A phenylalanine on a helix is the most distinctive residue of this site, which also offers leucine, isoleucine and charged side chains of both signs. The target is a DNA-binding transcriptional regulator of the MurR/RpiR family, possibly a single domain of it, and the binder is a 113-residue nanobody. All structures and binding effects described here are computed, not measured.

Target sequence: MLPFSSPQTSPSIRDLKQLIAERRIDFPALPEKAMRLLLSQPEIIAFGTLQSVARSCGVSGTTIMRLASRSGYSSFKEMKGAFRQYLISVARMNQ

Starting nanobody: QVQLQESGGGLVQAGGSLRLSCAASGNTSGLLYMGWYRQAPGKEREFVAAINIRGRTTYADSVKGRFTISRDNAKNTVYLQMNSLKPEDTAVYYCASLENEYWGQGTQVTVSS

Predicted complex (target, then binder):
């Protein structure tokens, strides 16, 4: 009940990991490769740009944008934001 | 509220080493994740390495095995040890904080062949 305070309408990274583990979301080979790297090393996208993430993942920027769309994000910026929030929350909880 | 100051850049021959420092000052209680980026002339900024307050590290593939990020929480300082430097490592290196997207002014690293 927070429609005007930036409500979360896309999956969190925690939710996305669970959907992937349950095979509720599936990816073609290249987006899957990129997603595996980003989930294991979320700092790459949290600190990155579209081009730097694509380079680190060994795929095109178009593949990264396709990954974001298939993951339920409306943009690369939204996906990057979800990863940033995930990293901050993990660091805070483990303190 | 937080200021980040990089130091330790310079001119070095290929195969050499440099150690960069990033000193944080001000209200440093929110510095849960720190990282390094670099930008070569005419290229986009790229991720180099990051470290969280507990010491978890992540590296770009291009620097794995050559660069080591570390932090001294007592001094609020993050370091980047750069070994086996190559001409393609030439760039301005920036320290950054994940929480506030603050950037330092950068330190130039130039690797000559």

Numbering is sequential along each chain and follows no antibody scheme. That phenylalanine is the target's Phe47, and at the start the binder surrounds it with Tyr33 (CDR1), Ala50 (CDR2), Leu98 (CDR3) and the framework residues Tyr37 and Phe47. The binder's Arg56 forms a salt bridge with target Glu43, and its Glu101 with target Arg84.

Substitutions are always in the binder. Each mutant is made from the best design so far, called the reference, and compared with it.

## Mutant 1: position 56

Changing arginine 56 to histidine in CDR2 leaves predicted affinity about level. Arg56 pairs with target Glu43, whereas the shorter, mostly neutral histidine makes no lasting contact. The salt bridge appears dispensable in this setting, and the starting design remains the reference.

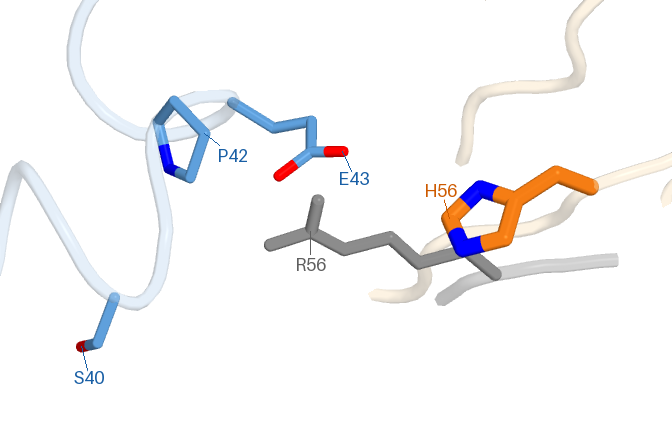
Arginine 56 to histidine near target Pro42 and Glu43, with the old side chain gray, the new one orange and target residues blue. In every panel, a dashed line is a polar contact in that particular model; some don't hold up in repeat predictions, and the text doesn't count them.

## Mutant 2: positions 56 and 98

With arginine 56 to glutamine and leucine 98 to tryptophan, predicted affinity falls sharply. No reliable pose emerges. In the reference, Leu98 nestles among target Phe47, Arg84, Leu87 and Ile88. Tryptophan may be too large there, although the charge that pairs with target Glu43 is removed as well.

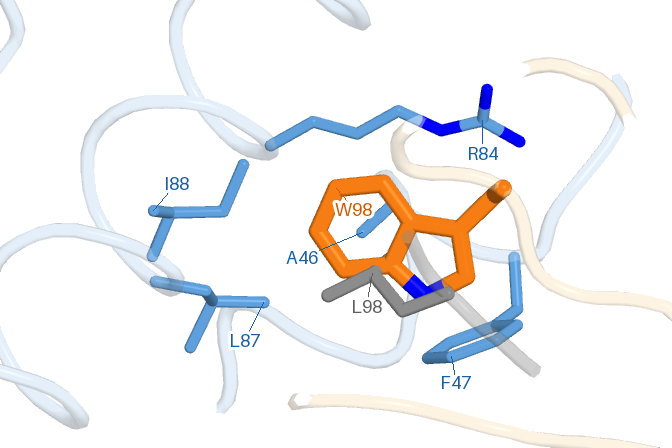
Leucine 98 to tryptophan, with target Phe47, Arg84, Leu87 and Ile88.

## Mutant 3: position 58

Substituting threonine 58 to tyrosine in CDR2 raises predicted affinity. Threonine reaches only target Glu43, while the tyrosine ring also lies against Ile44 and Phe47. Covering this hydrophobic patch probably accounts for the gain. This mutant becomes the reference.

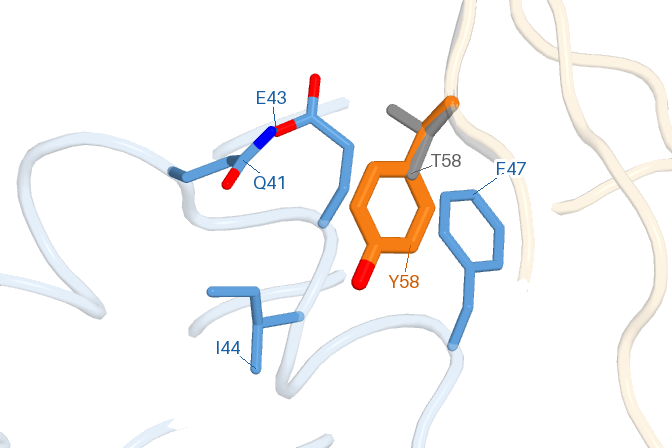
Threonine 58 to tyrosine beside target Glu43, Ile44 and Phe47, with the old binder laid onto the new pose.

## Mutant 4: positions 33 and 50

Tyrosine 33 to tryptophan and alanine 50 to serine together bring a rise in predicted affinity. Trp33 gives up tyrosine's hydrogen bond to target Glu43, but rests against Glu43, Phe47 and Leu87 and hydrogen-bonds to the Leu87 backbone. Ser50 touches target Phe47 as alanine does. The larger ring and its NH are a plausible cause, though neither substitution is tested alone. Both enter the reference.

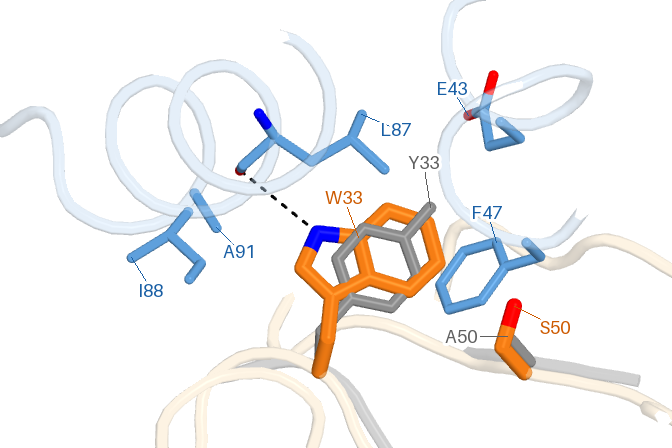
Tyrosine 33 to tryptophan and alanine 50 to serine, with target Glu43, Phe47 and Leu87.

## Mutant 5: position 33

On changing tryptophan 33 to histidine, predicted affinity falls steeply. The binder can no longer be placed with confidence. Histidine also has a ring NH, but it is smaller and more polar, and probably cannot replace tryptophan's broad contact with target Phe47 and Leu87. Trp33 stays.

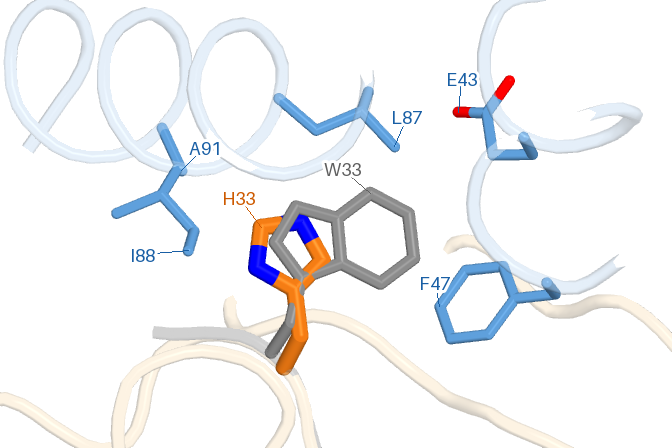
Tryptophan 33 to histidine, with target Glu43, Phe47 and Leu87.

## Mutant 6: positions 33, 53 and 56

This mutant combines tryptophan 33 to phenylalanine, isoleucine 53 to threonine and arginine 56 to isoleucine, and predicted affinity falls a long way. Phe33 touches target Phe47, Leu87, Ile88 and Ala91 but cannot donate the hydrogen bond to the Leu87 backbone. Ile56 loses the salt bridge, and position 53 merely grazes the target either way. The pose shifts, separating Tyr58 from target Ile44 and Leu98 from target Leu87.

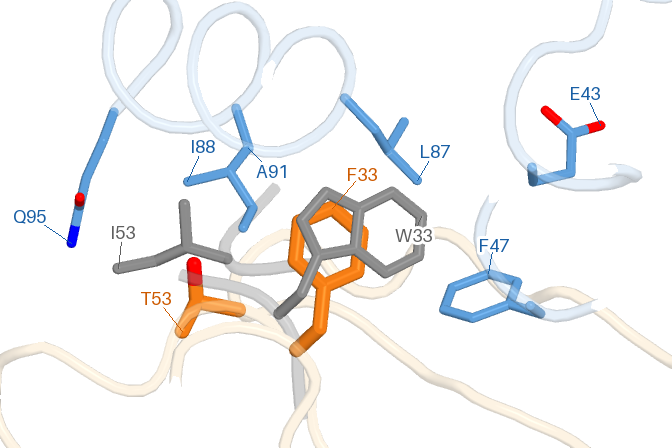
Tryptophan 33 to phenylalanine and isoleucine 53 to threonine, with target Phe47, Leu87, Ala91 and Gln95.

## Mutant 7: positions 32 and 50

Pairing leucine 32 to arginine with serine 50 to asparagine causes a large fall in predicted affinity. The model finds no dependable pose. Leu32 in CDR1 lies against target Ala91 and Arg92, so an arginine there may be repelled. Asparagine could also crowd target Phe47, and the two effects cannot be separated.

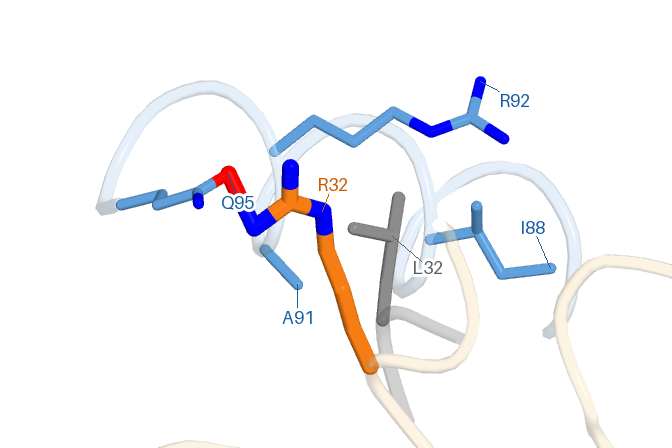
Leucine 32 to arginine, with target Ile88, Ala91 and Arg92.

## Mutant 8: positions 56 and 98

After arginine 56 to asparagine and leucine 98 to glycine, predicted affinity falls heavily. The pose becomes uncertain. Glycine removes the side chain that sits among target Phe47, Leu87 and Ile88, and may loosen CDR3. Since mutant 1 tolerates losing the Glu43 salt bridge, position 98 is the likelier cause.

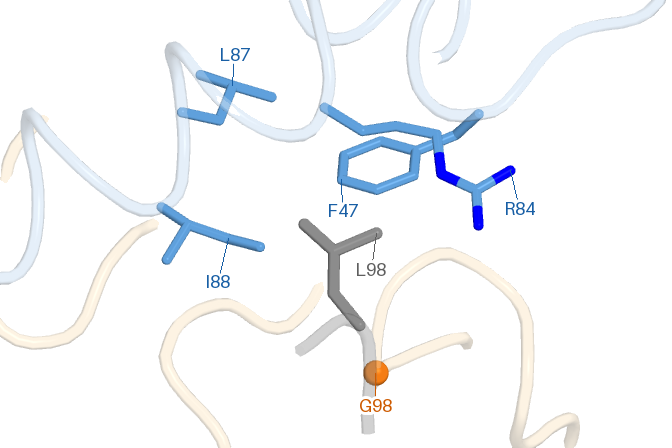
Leucine 98 to glycine, with target Phe47, Arg84, Leu87 and Ile88.

## Mutant 9: position 30

Glycine 30 to arginine in CDR1 makes little difference to predicted affinity. Neither residue holds a contact with the target, and the neighbouring Leu32 slips off target Ala91 at no evident cost. The reference keeps its glycine.

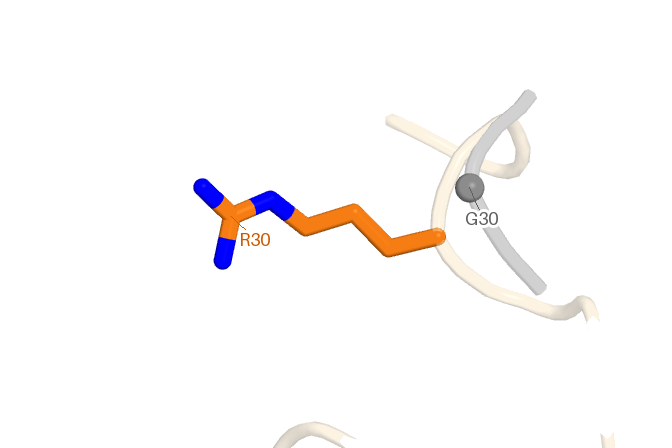
Glycine 30 to arginine, with no target residue near enough to be drawn.

## Mutant 10: positions 32, 54 and 56

When leucine 32 to alanine, arginine 54 to asparagine and arginine 56 to lysine are combined, predicted affinity rises. Position 32 moves from target Ala91 and Arg92 to Ile88. Arg54 hydrogen-bonds to the backbone of target Val90, Ala91 and Met93; Asn54 keeps the Ala91 bond and leans on Asn94. Lys56 preserves the salt bridge to target Glu43.

The binder's Asn52 and Ile53 now settle against target Ala91, with Ile53 also reaching Gln95. Smaller side chains may let the loops approach the end of this helix more closely, but no single substitution can be credited. All three pass into the reference.

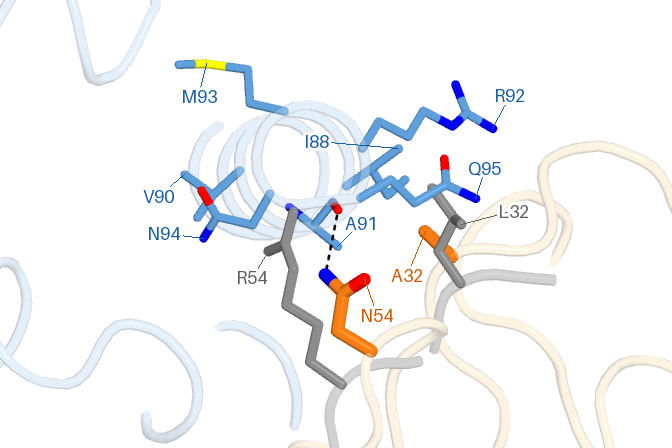
Arginine 54 to asparagine and leucine 32 to alanine, with target Ile88, Ala91, Arg92 and Asn94.

## Mutant 11: positions 53 and 58

Isoleucine 53 to threonine, together with tyrosine 58 to threonine, makes predicted affinity fall sharply. Thr53 trades packing against target Ala91 and Gln95 for a hydrogen bond to Gln95. Thr58 still touches target Glu43 and Phe47 but misses Ile44. Both changes give up nonpolar contact, and the second undoes the substitution of mutant 3.

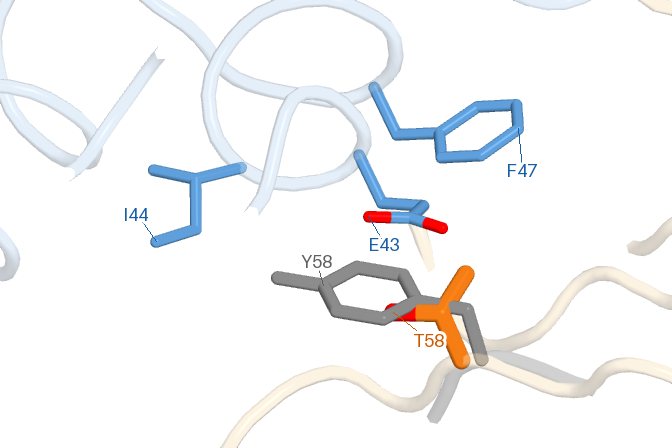
Tyrosine 58 to threonine, with target Glu43, Ile44 and Phe47.

## Mutant 12: positions 33 and 54

Tryptophan 33 to tyrosine and asparagine 54 to arginine restore two starting residues, and predicted affinity falls far below the reference. Tyr33 hydrogen-bonds to target Glu43 instead of the Leu87 backbone, and Ala32 loses touch with target Ile88. Arg54 makes the same contacts as asparagine, which points toward position 33 without proving it.

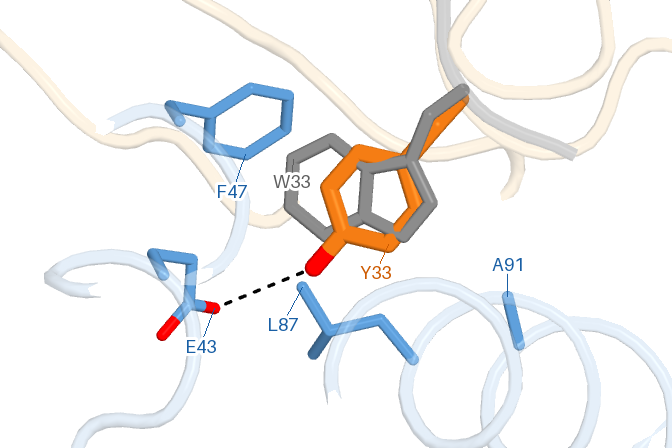
Tryptophan 33 to tyrosine, with target Glu43, Phe47, Leu87 and Ala91.

## Mutant 13: positions 32, 50 and 58

With alanine 32 to serine, serine 50 to leucine and tyrosine 58 to glutamate, the fall in predicted affinity is large. Ser32 stays against target Ile88, but Glu58 replaces the ring's packing with a negative charge close to target Glu43. The bulkier Leu50 touches target Glu43 and Phe47. Around target Phe47, the binder's Tyr37 and Ala96 move in as its own Phe47 drops away, and Trp33 loses its backbone hydrogen bond. Repulsion and crowding may both contribute.

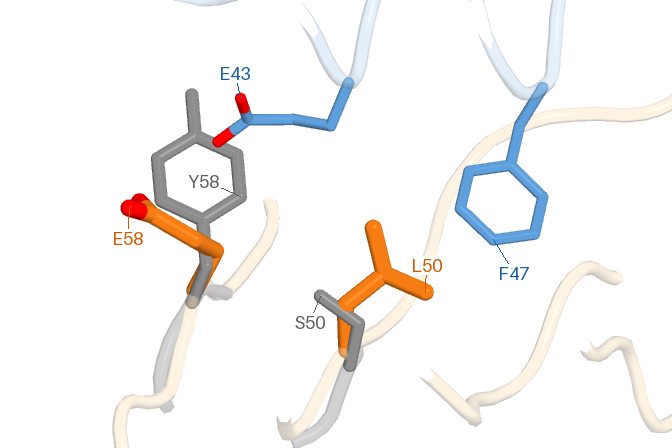
Tyrosine 58 to glutamate and serine 50 to leucine beside target Glu43 and Phe47, with the old binder laid onto the new pose.

## Mutant 14: positions 58, 98 and 99

Under tyrosine 58 to valine, leucine 98 to phenylalanine and glutamate 99 to aspartate, predicted affinity falls. Val58 does not reach target Ile44. Phe98 keeps leucine's packing partners and adds target Ala46, but loses the backbone hydrogen bond to target Arg84. Asp99, like glutamate, touches target Ile88 and pairs with Arg92. Trp33 also parts from target Glu43. The lost contacts suggest positions 58 and 98 matter more here than 99.

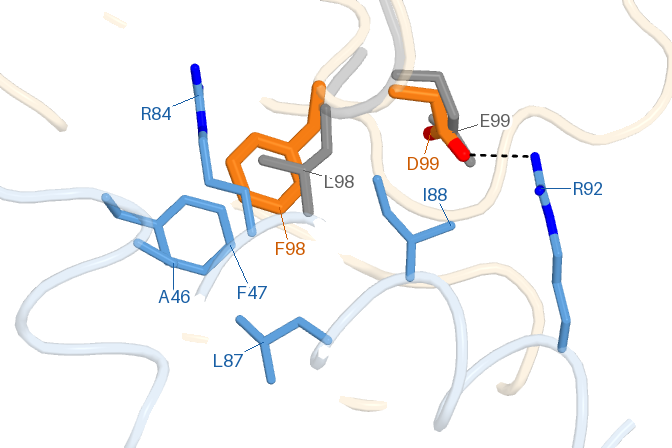
Leucine 98 to phenylalanine and glutamate 99 to aspartate, with target Phe47, Arg84, Ile88 and Arg92.

## Mutant 15: positions 30 and 58

Combining glycine 30 to glutamate with tyrosine 58 to arginine yields a steep fall in predicted affinity. Glu30 keeps the backbone hydrogen bond that Gly30 now makes to target Arg92 and adds a salt bridge to it. Arg58 lies along target Glu43 and Ile44 but leaves Phe47, and Trp33 loses its bond to the target's Leu87 backbone. The extra charge pair apparently cannot offset these losses.

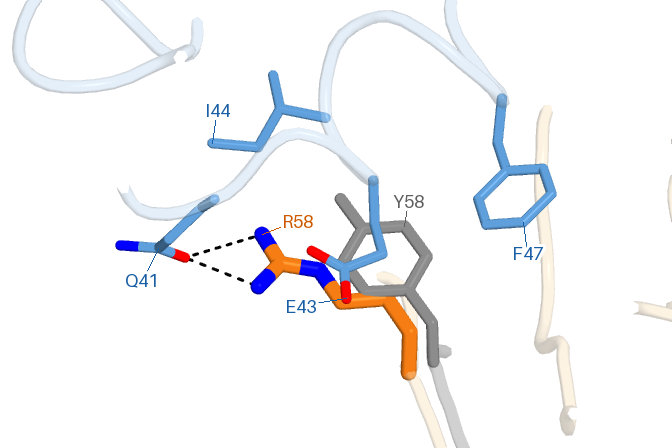
Tyrosine 58 to arginine, with target Glu43, Ile44 and Phe47.

## Mutant 16: position 58

For tyrosine 58 to phenylalanine, predicted affinity holds roughly steady. The ring still covers target Glu43, Ile44 and Phe47 and also touches Gln41, while Ile53 loses contact with target Ala91. This suggests the ring does the work and the hydroxyl adds little. The reference retains Tyr58.

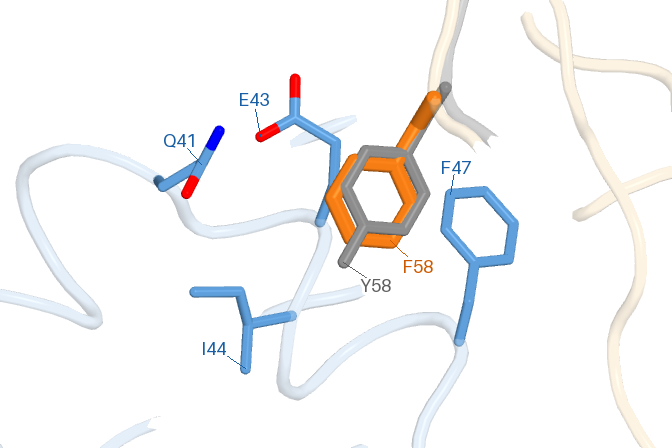
Tyrosine 58 to phenylalanine, with target Gln41, Glu43, Ile44 and Phe47.

## Mutant 17: positions 32 and 58

Alanine 32 to lysine plus tyrosine 58 to tryptophan makes predicted affinity fall drastically. No trustworthy pose is found. As in mutant 7, position 32 receives a long positive side chain near target Arg92. Tryptophan might also be too bulky beside target Ile44, and this pair cannot tell the explanations apart.

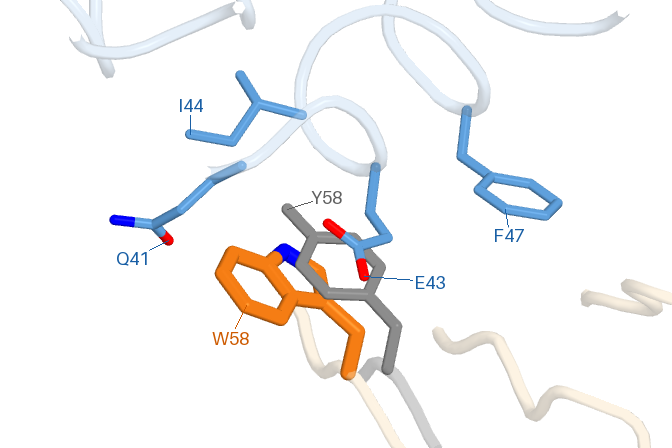
Tyrosine 58 to tryptophan, with target Glu43, Ile44 and Phe47.

## Mutant 18: positions 33, 54 and 99

Given tryptophan 33 to methionine, asparagine 54 to glutamine and glutamate 99 to leucine, predicted affinity falls by a wide margin. The binding mode is unresolved. Methionine lacks the ring and NH that engage target Phe47 and Leu87, leucine cannot pair with target Arg92, and glutamine lengthens the side chain facing target Ala91. Any of these could contribute.

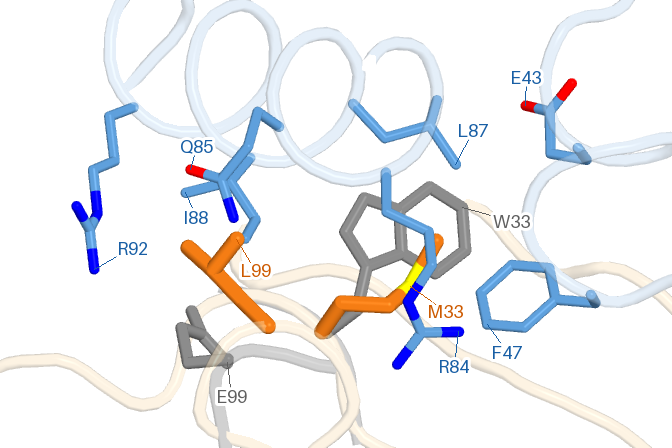
Tryptophan 33 to methionine and glutamate 99 to leucine near target Phe47, Leu87 and Arg92, with the mutant laid onto the earlier design's pose.

## Mutant 19: position 98

Leucine 98 to arginine, on its own, produces a severe fall in predicted affinity. The model cannot settle on a pose. Leucine's site among target Phe47, Leu87 and Ile88 is hydrophobic and bordered by Arg84, so arginine would probably bury a charge next to a like one.

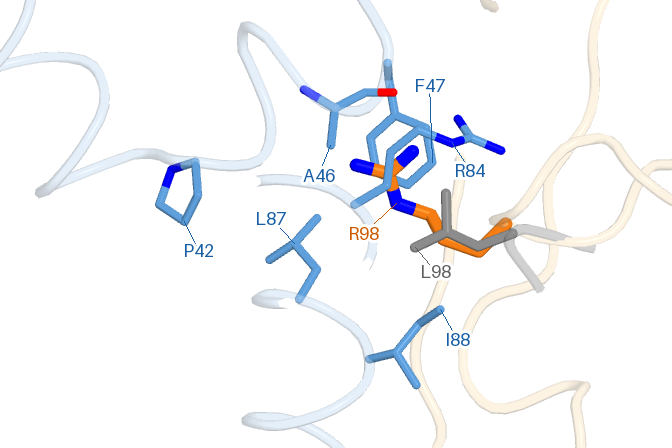
Leucine 98 to arginine near target Phe47, Arg84, Leu87 and Ile88, with the mutant laid onto the earlier design's pose.

## The resulting design

The best design is mutant 10, with a confidently modelled interface and a predicted affinity far above the start. It carries Ala32, Trp33, Ser50, Asn54, Lys56 and Tyr58.

Final nanobody: QVQLQESGGGLVQAGGSLRLSCAASGNTSGLAWMGWYRQAPGKEREFVASININGKTYYADSVKGRFTISRDNAKNTVYLQMNSLKPEDTAVYYCASLENEYWGQGTQVTVSS

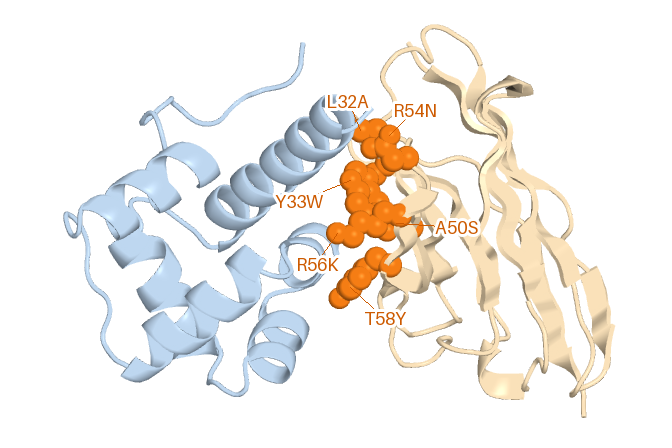
The whole final complex, with the target pale blue, the binder pale orange and side chains that differ from the start as orange spheres.

## What the target wants

The predictions favor close nonpolar packing around target Phe47, Ile44, Leu87 and Ile88, carried chiefly by binder positions 33, 58 and 98. Position 33 does best as tryptophan, which offers a broad ring and a hydrogen bond to the target's Leu87 backbone. Position 58 suits tyrosine or phenylalanine, spanning target Glu43, Ile44 and Phe47. Position 98 does best as leucine.

Evidence for the surrounding positions comes mostly from combined substitutions. The favored design has small residues at 32 and 50, with Ile53 and Asn54 against the target's Ala91 to Gln95 stretch. Its Lys56 and Glu99 complement target Glu43 and Arg92, although the salt bridge from position 56 can be lost with little predicted effect in the starting design.

The clearest things to avoid, by these predictions, are histidine at 33 and arginine at 98. Mutants with long positive side chains at 32, larger residues at 50, or small or charged residues at 58 also fare poorly, always alongside other changes. Where a mutant gains a polar contact while giving up hydrophobic packing, predicted affinity falls.